# Tuning a minibinder against PurS, mutation by mutation

The target was the phosphoribosylformylglycinamidine synthase subunit PurS from Bacteroidota.

Target sequence: MKFIAHIDVMPLKELLDPQGKAVQAALKQLGLNQTEDVRIGKHIELTLESADASEARQIAEQACEQLLANPVMEYAHIQIVPAPDSQAS

Starting binder sequence: GRLVVEIELYFRDKYGEEFHVYVRLKDISDEMRSERAARRIGERALNALIRIFRAAGATIDDRRSIRVRQ

Computed backbone of the complex, before any changes:
Amino acid sequence: MKFIAHIDVMPLKELLDPQGKAVQAALKQLGLNQTEDVRIGKHIELTLESADASEARQIAEQACEQLLANPVMEYAHIQIVPAPDSQAS
Amino acid sequence: GRLVVEIELYFRDKYGEEFHVYVRLKDISDEMRSERAARRIGERALNALIRIFRAAGATIDDRRSIRVRQ
């Protein structure tokens, strides 16, 4: 079965996010002083073949641990959904 | 109990890379404690983000959300 892993690789909360800080400053300049936090990370989509969503999640978690996220600087948020495969009939 | 507004959106930069943006707004005033007022502030922030990223050459994805919570 095919699944799509939506992966957000985000800076750790306790570390500086310079790109996020620049956007936060721009929002405050526009009068949005309520802006407490802005965080910007990469969005990665993987198409996975696995027996079920649980296995797809394990594959995505391994990809994040081994390649996609630097655990010193980043964390990964993973969401698994079935791939849209309705063309069979 | 102060209301918190969380905004999420996705953009693709001029090099084709895709990004996720998370924004948190806090300290909604007493006169804006209603969920509707907080959502309106969130819409202002979302529209501003879209303008900022488009000015930098990005394409904004249709996936976006505004959530209001306590």

All structures here were generated by a model, and all effects on binding were predicted from them rather than measured.

## Round 1: p.Tyr10Arg and p.Ala48Val

With p.Tyr10Arg and p.Ala48Val in the binder, predicted binding was far weaker than for the starting design. Tyr10, in the binder's first strand, had rested against target His43, while Ala48, in its helix, had grazed target Leu27, Leu30 and Leu32.

The mutant could not be placed reliably on the target. Losing an aromatic contact or crowding the leucines with a branched side chain could have been responsible, but the two effects could not be separated. Neither mutation was kept.

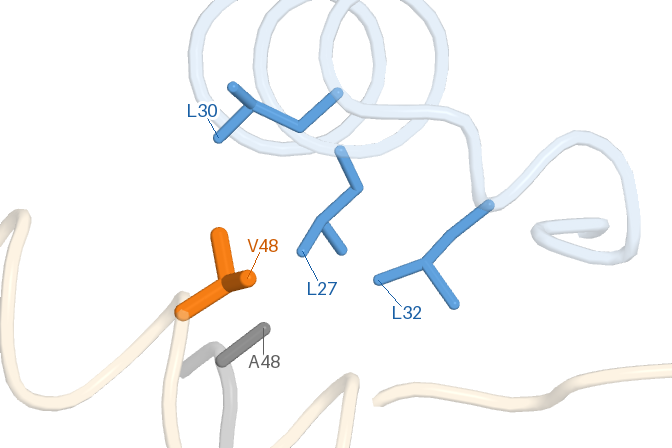
The p.Ala48Val site, with the old side chain in gray, the new one in orange, and target Leu27, Leu30 and Leu32 in blue. Throughout, dashed lines are the polar contacts of just the one model drawn; a bond that most other predictions lack is treated as absent in the text.

## Round 2: p.Leu49Tyr

The p.Leu49Tyr mutant ranked far lower than the starting design and was discarded. Leu49 had reached from the binder's helix to Leu27 on a target helix. With tyrosine there, no dependable complex emerged, suggesting that a large, rigid ring with a polar tip did not fit between the helices.

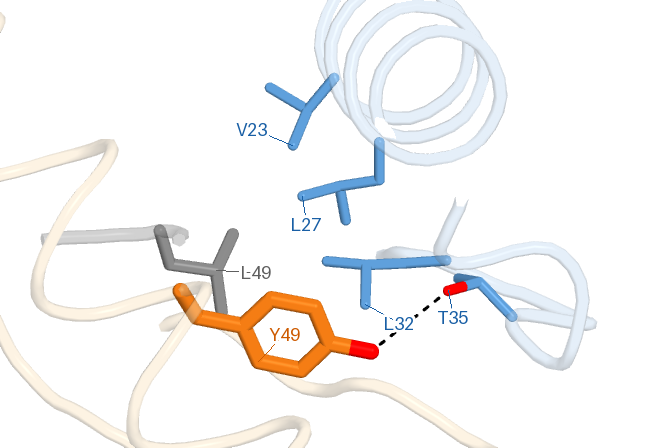
The p.Leu49Tyr site with target Val23, Leu27, Leu32 and Thr35.

## Round 3: p.Val21Gly and p.Leu25Ala

Together, p.Val21Gly and p.Leu25Ala were predicted to diminish binding greatly, so the starting design stayed. Both positions lay in the binder's second strand, which paired with a target strand through backbone hydrogen bonds. Val21 had contacted target Ile40, and Leu25 had lain against target Gln34 and Thr35.

The mutant's binding mode was uncertain. Both mutations removed nonpolar surface, and glycine also tends to destabilize strands, so either could have undermined the pairing.

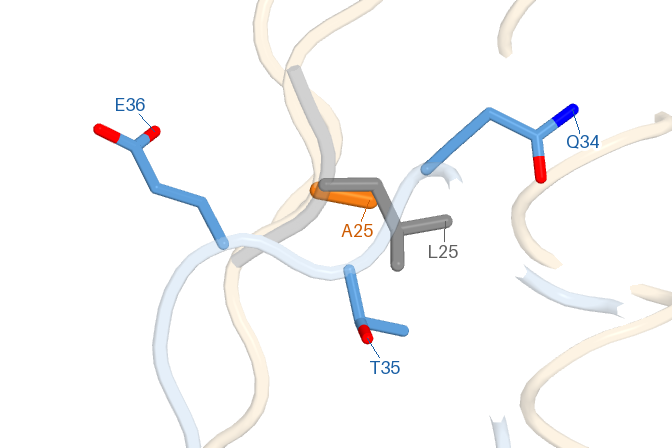
The p.Leu25Ala site with target Gln34, Thr35 and Glu36.

## Round 4: p.Phe19Thr and p.Leu25Gln

Combining p.Phe19Thr with p.Leu25Gln sharply decreased predicted affinity relative to the starting design, and both were dropped. In the binder's second strand, Phe19 had covered target Ile40, Gly41 and Lys42, which threonine only brushed. Gln25 retained leucine's contacts with target Gln34 and Thr35. Binder Glu18 and Arg24 also lost their packing against target His43 and Asp37, respectively.

Reduced coverage at position 19 or added polarity at position 25 may have loosened the strand, but neither was tested alone.

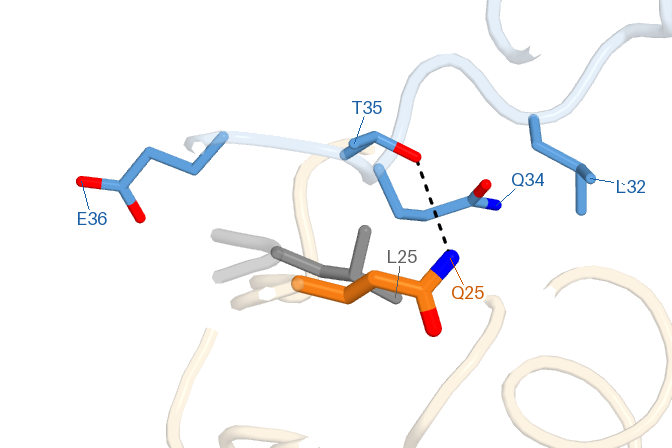
The p.Leu25Gln site with target Leu32, Gln34, Thr35 and Glu36.

## Round 5: p.Arg24Ser

After p.Arg24Ser, predicted binding was weaker than for the starting design. From the binder's second strand, Arg24 had leaned on target Glu36 and Asp37 and formed salt bridges with both. Serine preserved the backbone pairing and made hydrogen bonds to Glu36 and the backbone of Asp37.

These neutral bonds apparently could not replace a long, positively charged side chain beside an acidic patch. Arginine was retained.

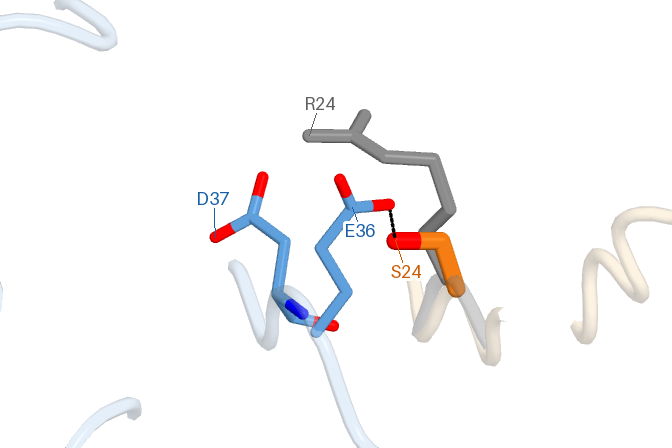
The p.Arg24Ser site with target Glu36 and Asp37.

## Round 6: p.Ala45Pro

Introducing p.Ala45Pro gave a variant that ranked far below the starting design and was set aside. Ala45, in the binder's helix, had sat snugly against target Leu32, whereas proline only skimmed Leu27 and Leu32. Some contacts appeared elsewhere, including a hydrogen bond from binder Arg63 to target His6, but binder Phe19 and Phe53 both lost their packing against target Ile40.

Proline lacks the backbone amide hydrogen that a helix uses, so a distorted helix may explain these distant changes.

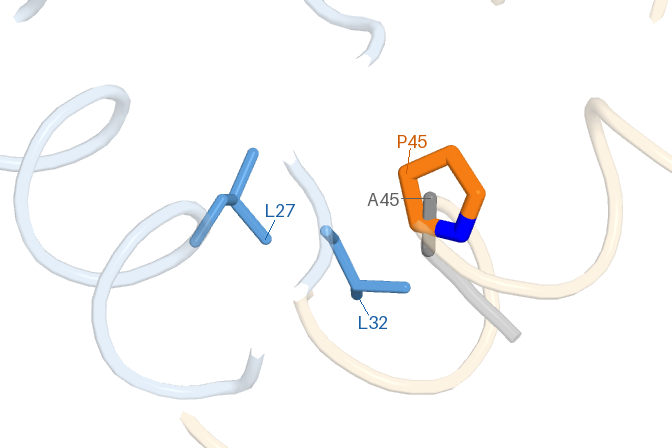
The p.Ala45Pro site with target Leu27 and Leu32.

## Round 7: p.Val21Tyr

The mutation p.Val21Tyr was predicted to diminish binding severely, leaving the starting design in place. Valine had fitted against target Ile40 from the binder's second strand, but the tyrosine variant had no trustworthy docked arrangement. The ring was probably too bulky. Alongside the glycine in round 3, which was not tested alone, this suggested a preference for a compact, strand-forming hydrophobic residue.

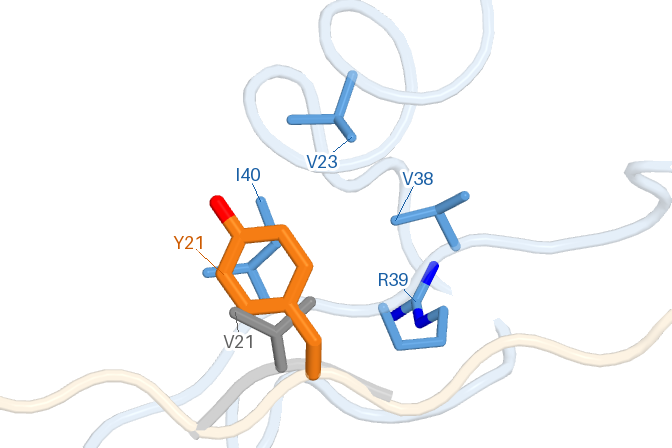
The p.Val21Tyr site with target Val23, Val38, Arg39 and Ile40.

## Round 8: p.Leu49Ala

With p.Leu49Ala, predicted affinity increased over the starting design, and this variant became the best design so far. Alanine kept only a trace of leucine's contact with target Leu27. However, binder Ile52, about a helical turn away, now met target Ala26 and Leu27, and binder loop residue Ile28 reached target Asn33.

A smaller side chain probably let the surrounding surfaces settle together, which would also explain the result with tyrosine in round 2. Giving up a contact can make room for neighbors to form their own.

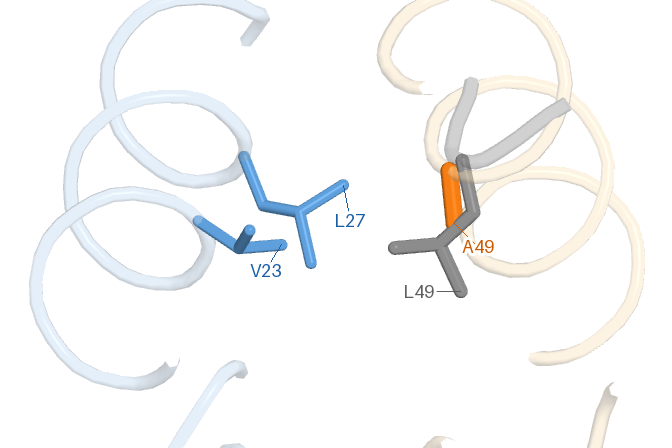
The p.Leu49Ala site with target Val23 and Leu27.

## Round 9: p.Ile41Pro

Adding p.Ile41Pro to the Ala49 design made predicted binding much weaker, and the mutation was rejected. Ile41, in the binder's helix, had made only glancing contact with target Leu32 and Gln34, yet the mutant could not be positioned with confidence. As at position 45, damage to the helix seemed a likelier cause than the lost contact itself.

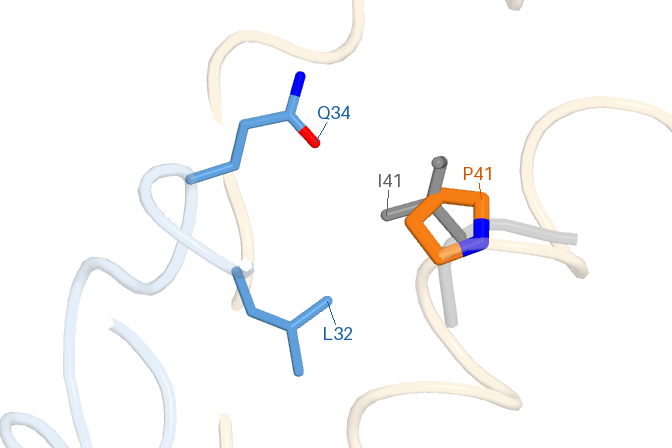
The p.Ile41Pro site with target Leu32 and Gln34.

## Round 10: p.Glu31Met

The p.Glu31Met variant ranked lower than the best design so far and was not kept. Glu31, in a binder loop, had formed a hydrogen bond with target Gln34, which methionine scarcely reached. Binder Tyr22 and Ile28 also lost their packing against target Arg39 and Asn33, respectively, and binder Arg63 lost its hydrogen bond to target His43.

A nonpolar side chain may have suited this loop poorly and shifted the binder's seating.

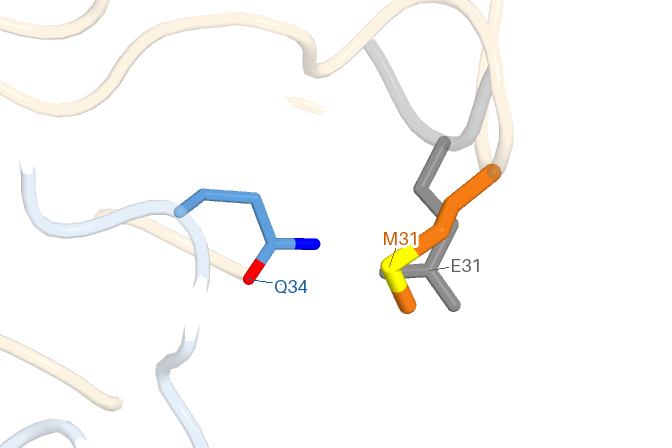
The p.Glu31Met site with target Gln34.

## Round 11: p.Phe53Leu

Under p.Phe53Leu, predicted affinity decreased steeply from that of the best design so far. Phe53 had extended from the binder's helix to both Val23 in a target helix and Ile40 in a target strand. Leucine managed only faint contact with target Val23, and new packing between binder Phe11 and target Ile40 did not compensate.

The aromatic ring was probably needed to span this hydrophobic patch, and Phe53 stayed.

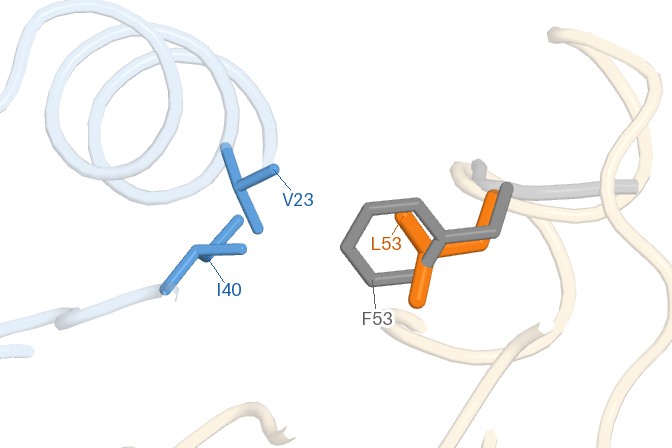
The p.Phe53Leu site with target Val23 and Ile40.

## Round 12: p.Glu18Gln

The mutation p.Glu18Gln was predicted to boost binding, and it joined Ala49 in the best design so far. Glu18, in the binder's second strand, had held a negative charge near target Glu45. Glutamine removed that charge while preserving the backbone hydrogen bonding and packing with target His43.

Relief of repulsion by a similarly shaped side chain was the likely benefit, even though binder Phe19 no longer rested on target Gly41.

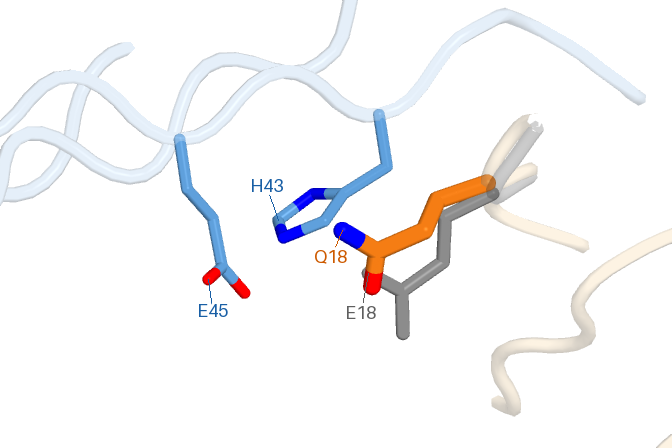
The p.Glu18Gln site with target His43 and Glu45.

## Round 13: p.Glu31Asp and p.Ile41Leu

Pairing p.Glu31Asp with p.Ile41Leu left predicted binding about level with the best design so far, and neither was adopted. In the binder's loop, the shorter Asp31 lost the hydrogen bond to target Gln34, while Ile28 and Met32 lost contact with target Asn33 and Gln34, respectively. In its helix, Leu41 pressed more closely against Gln34 than isoleucine had.

Gains and losses may have cancelled, or both conservative mutations may simply have mattered little.

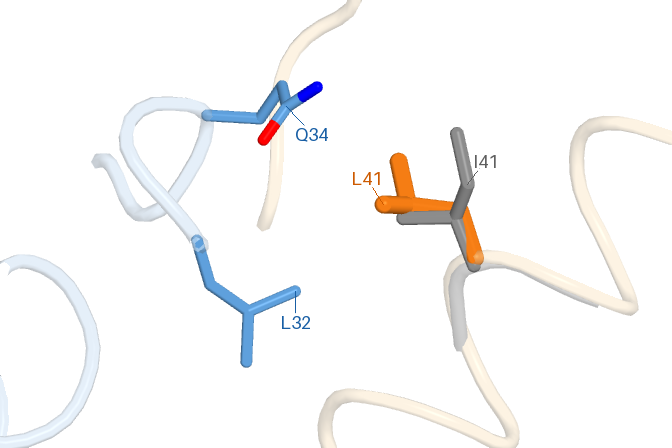
The p.Ile41Leu site with target Leu32 and Gln34.

## Round 14: p.Phe11Leu and p.Phe19His

A variant carrying p.Phe11Leu and p.Phe19His ranked about the same as the best design so far and did not replace it. In the binder's first strand, Leu11 gave up phenylalanine's marginal contact with target Ile40. His19 exchanged packing against target Ile40 and Lys42 for a hydrogen bond to the backbone of Gly41.

Binder Tyr10 gained a hydrogen bond to target Asp8, while loop contacts with target Asn33 and Gln34 disappeared, including the bond from Glu31. Neither that bond nor phenylalanine at position 19 therefore seemed indispensable.

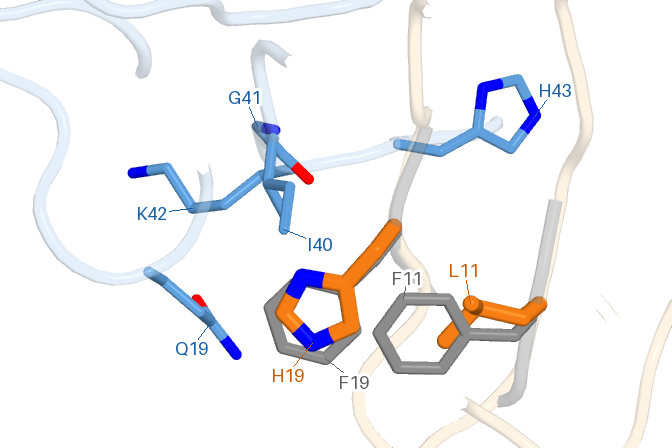
The p.Phe19His and p.Phe11Leu sites with target Gln19, Ile40, Gly41, Lys42 and His43.

## Round 15: p.Lys26Arg

With p.Lys26Arg, predicted affinity was essentially unchanged, so the best design so far kept lysine. In the binder's second strand, both residues paired with the backbone of target Gln34 and lay against Glu36, but arginine added a salt bridge to Glu36. The cost of shedding water and ordering a flexible side chain may have offset that attraction.

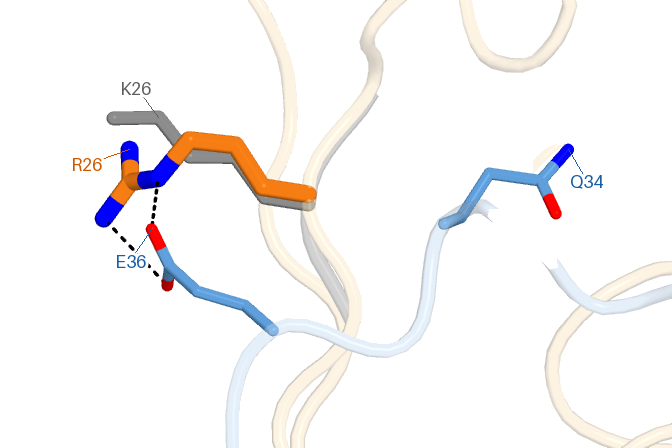
The p.Lys26Arg site with target Gln34 and Glu36.

## Round 16: p.His20Ala and p.Asp62Pro

When p.His20Ala and p.Asp62Pro were added to the best design so far, predicted binding was stronger, and both were kept. His20, in the binder's second strand, had hydrogen-bonded to target Asp8 and contacted both Asp8 and Met10. Alanine retained the packing against Asp8 and the backbone pairing with target Gly41. Binder Tyr10 and Tyr22 now formed hydrogen bonds to Asp8, although Tyr22 lost its packing against target Arg39, as did Phe19 against target Ile40 and Lys42.

Removing histidine may have opened Asp8 to the tyrosines. Binder position 62 had no lasting target contact before or after, but proline could have stiffened its loop, so neither mutation could be credited alone.

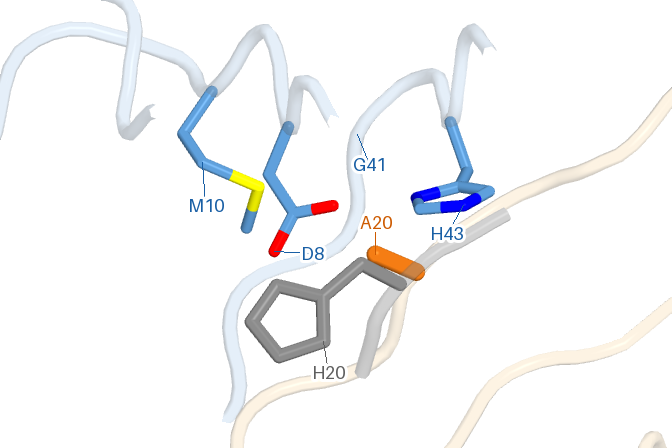
The p.His20Ala site with target Asp8, Met10, Gly41 and His43.

## The final design and what PurS wants from a binder

The best design overall carried p.Glu18Gln, p.His20Ala, p.Leu49Ala and p.Asp62Pro. It ranked far higher than the starting design, and its interface was predicted with confidence.

Final binder sequence: GRLVVEIELYFRDKYGEQFAVYVRLKDISDEMRSERAARRIGERALNAAIRIFRAAGATIDPRRSIRVRQ

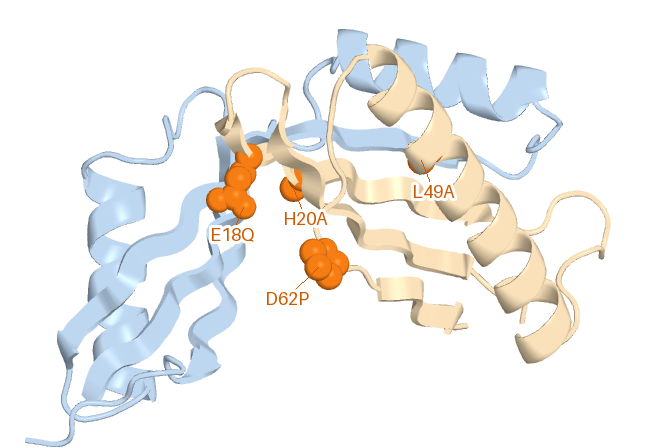
The final complex, with the target in pale blue, the binder in pale orange, and side chains that differ from the start as orange spheres.

The predictions favored a binder strand, spanning positions 18 to 26, that paired with the target backbone between Gln34 and His43. Its side chains suited their neighbors: neutral Gln18 near target Glu45, compact Val21 against target Ile40, and positive Arg24 beside target Glu36 and Asp37. Paired mutations gave more tentative support for leucine at 25 and for a small residue at 20, with binder Tyr10 and Tyr22 bonding to target Asp8.

Against the hydrophobic surface formed by target Val23, Leu27, Leu32 and Ile40, the predictions favored an intact binder helix mixing small and large residues. Alanine at 45 and 49 appeared to allow a close approach, while Ile52 and aromatic Phe53 supplied the packing. In the binder's loop near target Gln34, polar Glu31 was preferred to methionine.

The predictions argued against proline at binder helix positions 41 and 45, bulky rings at 21 and 49, a negative charge at 18, and trimming Arg24 or Phe53.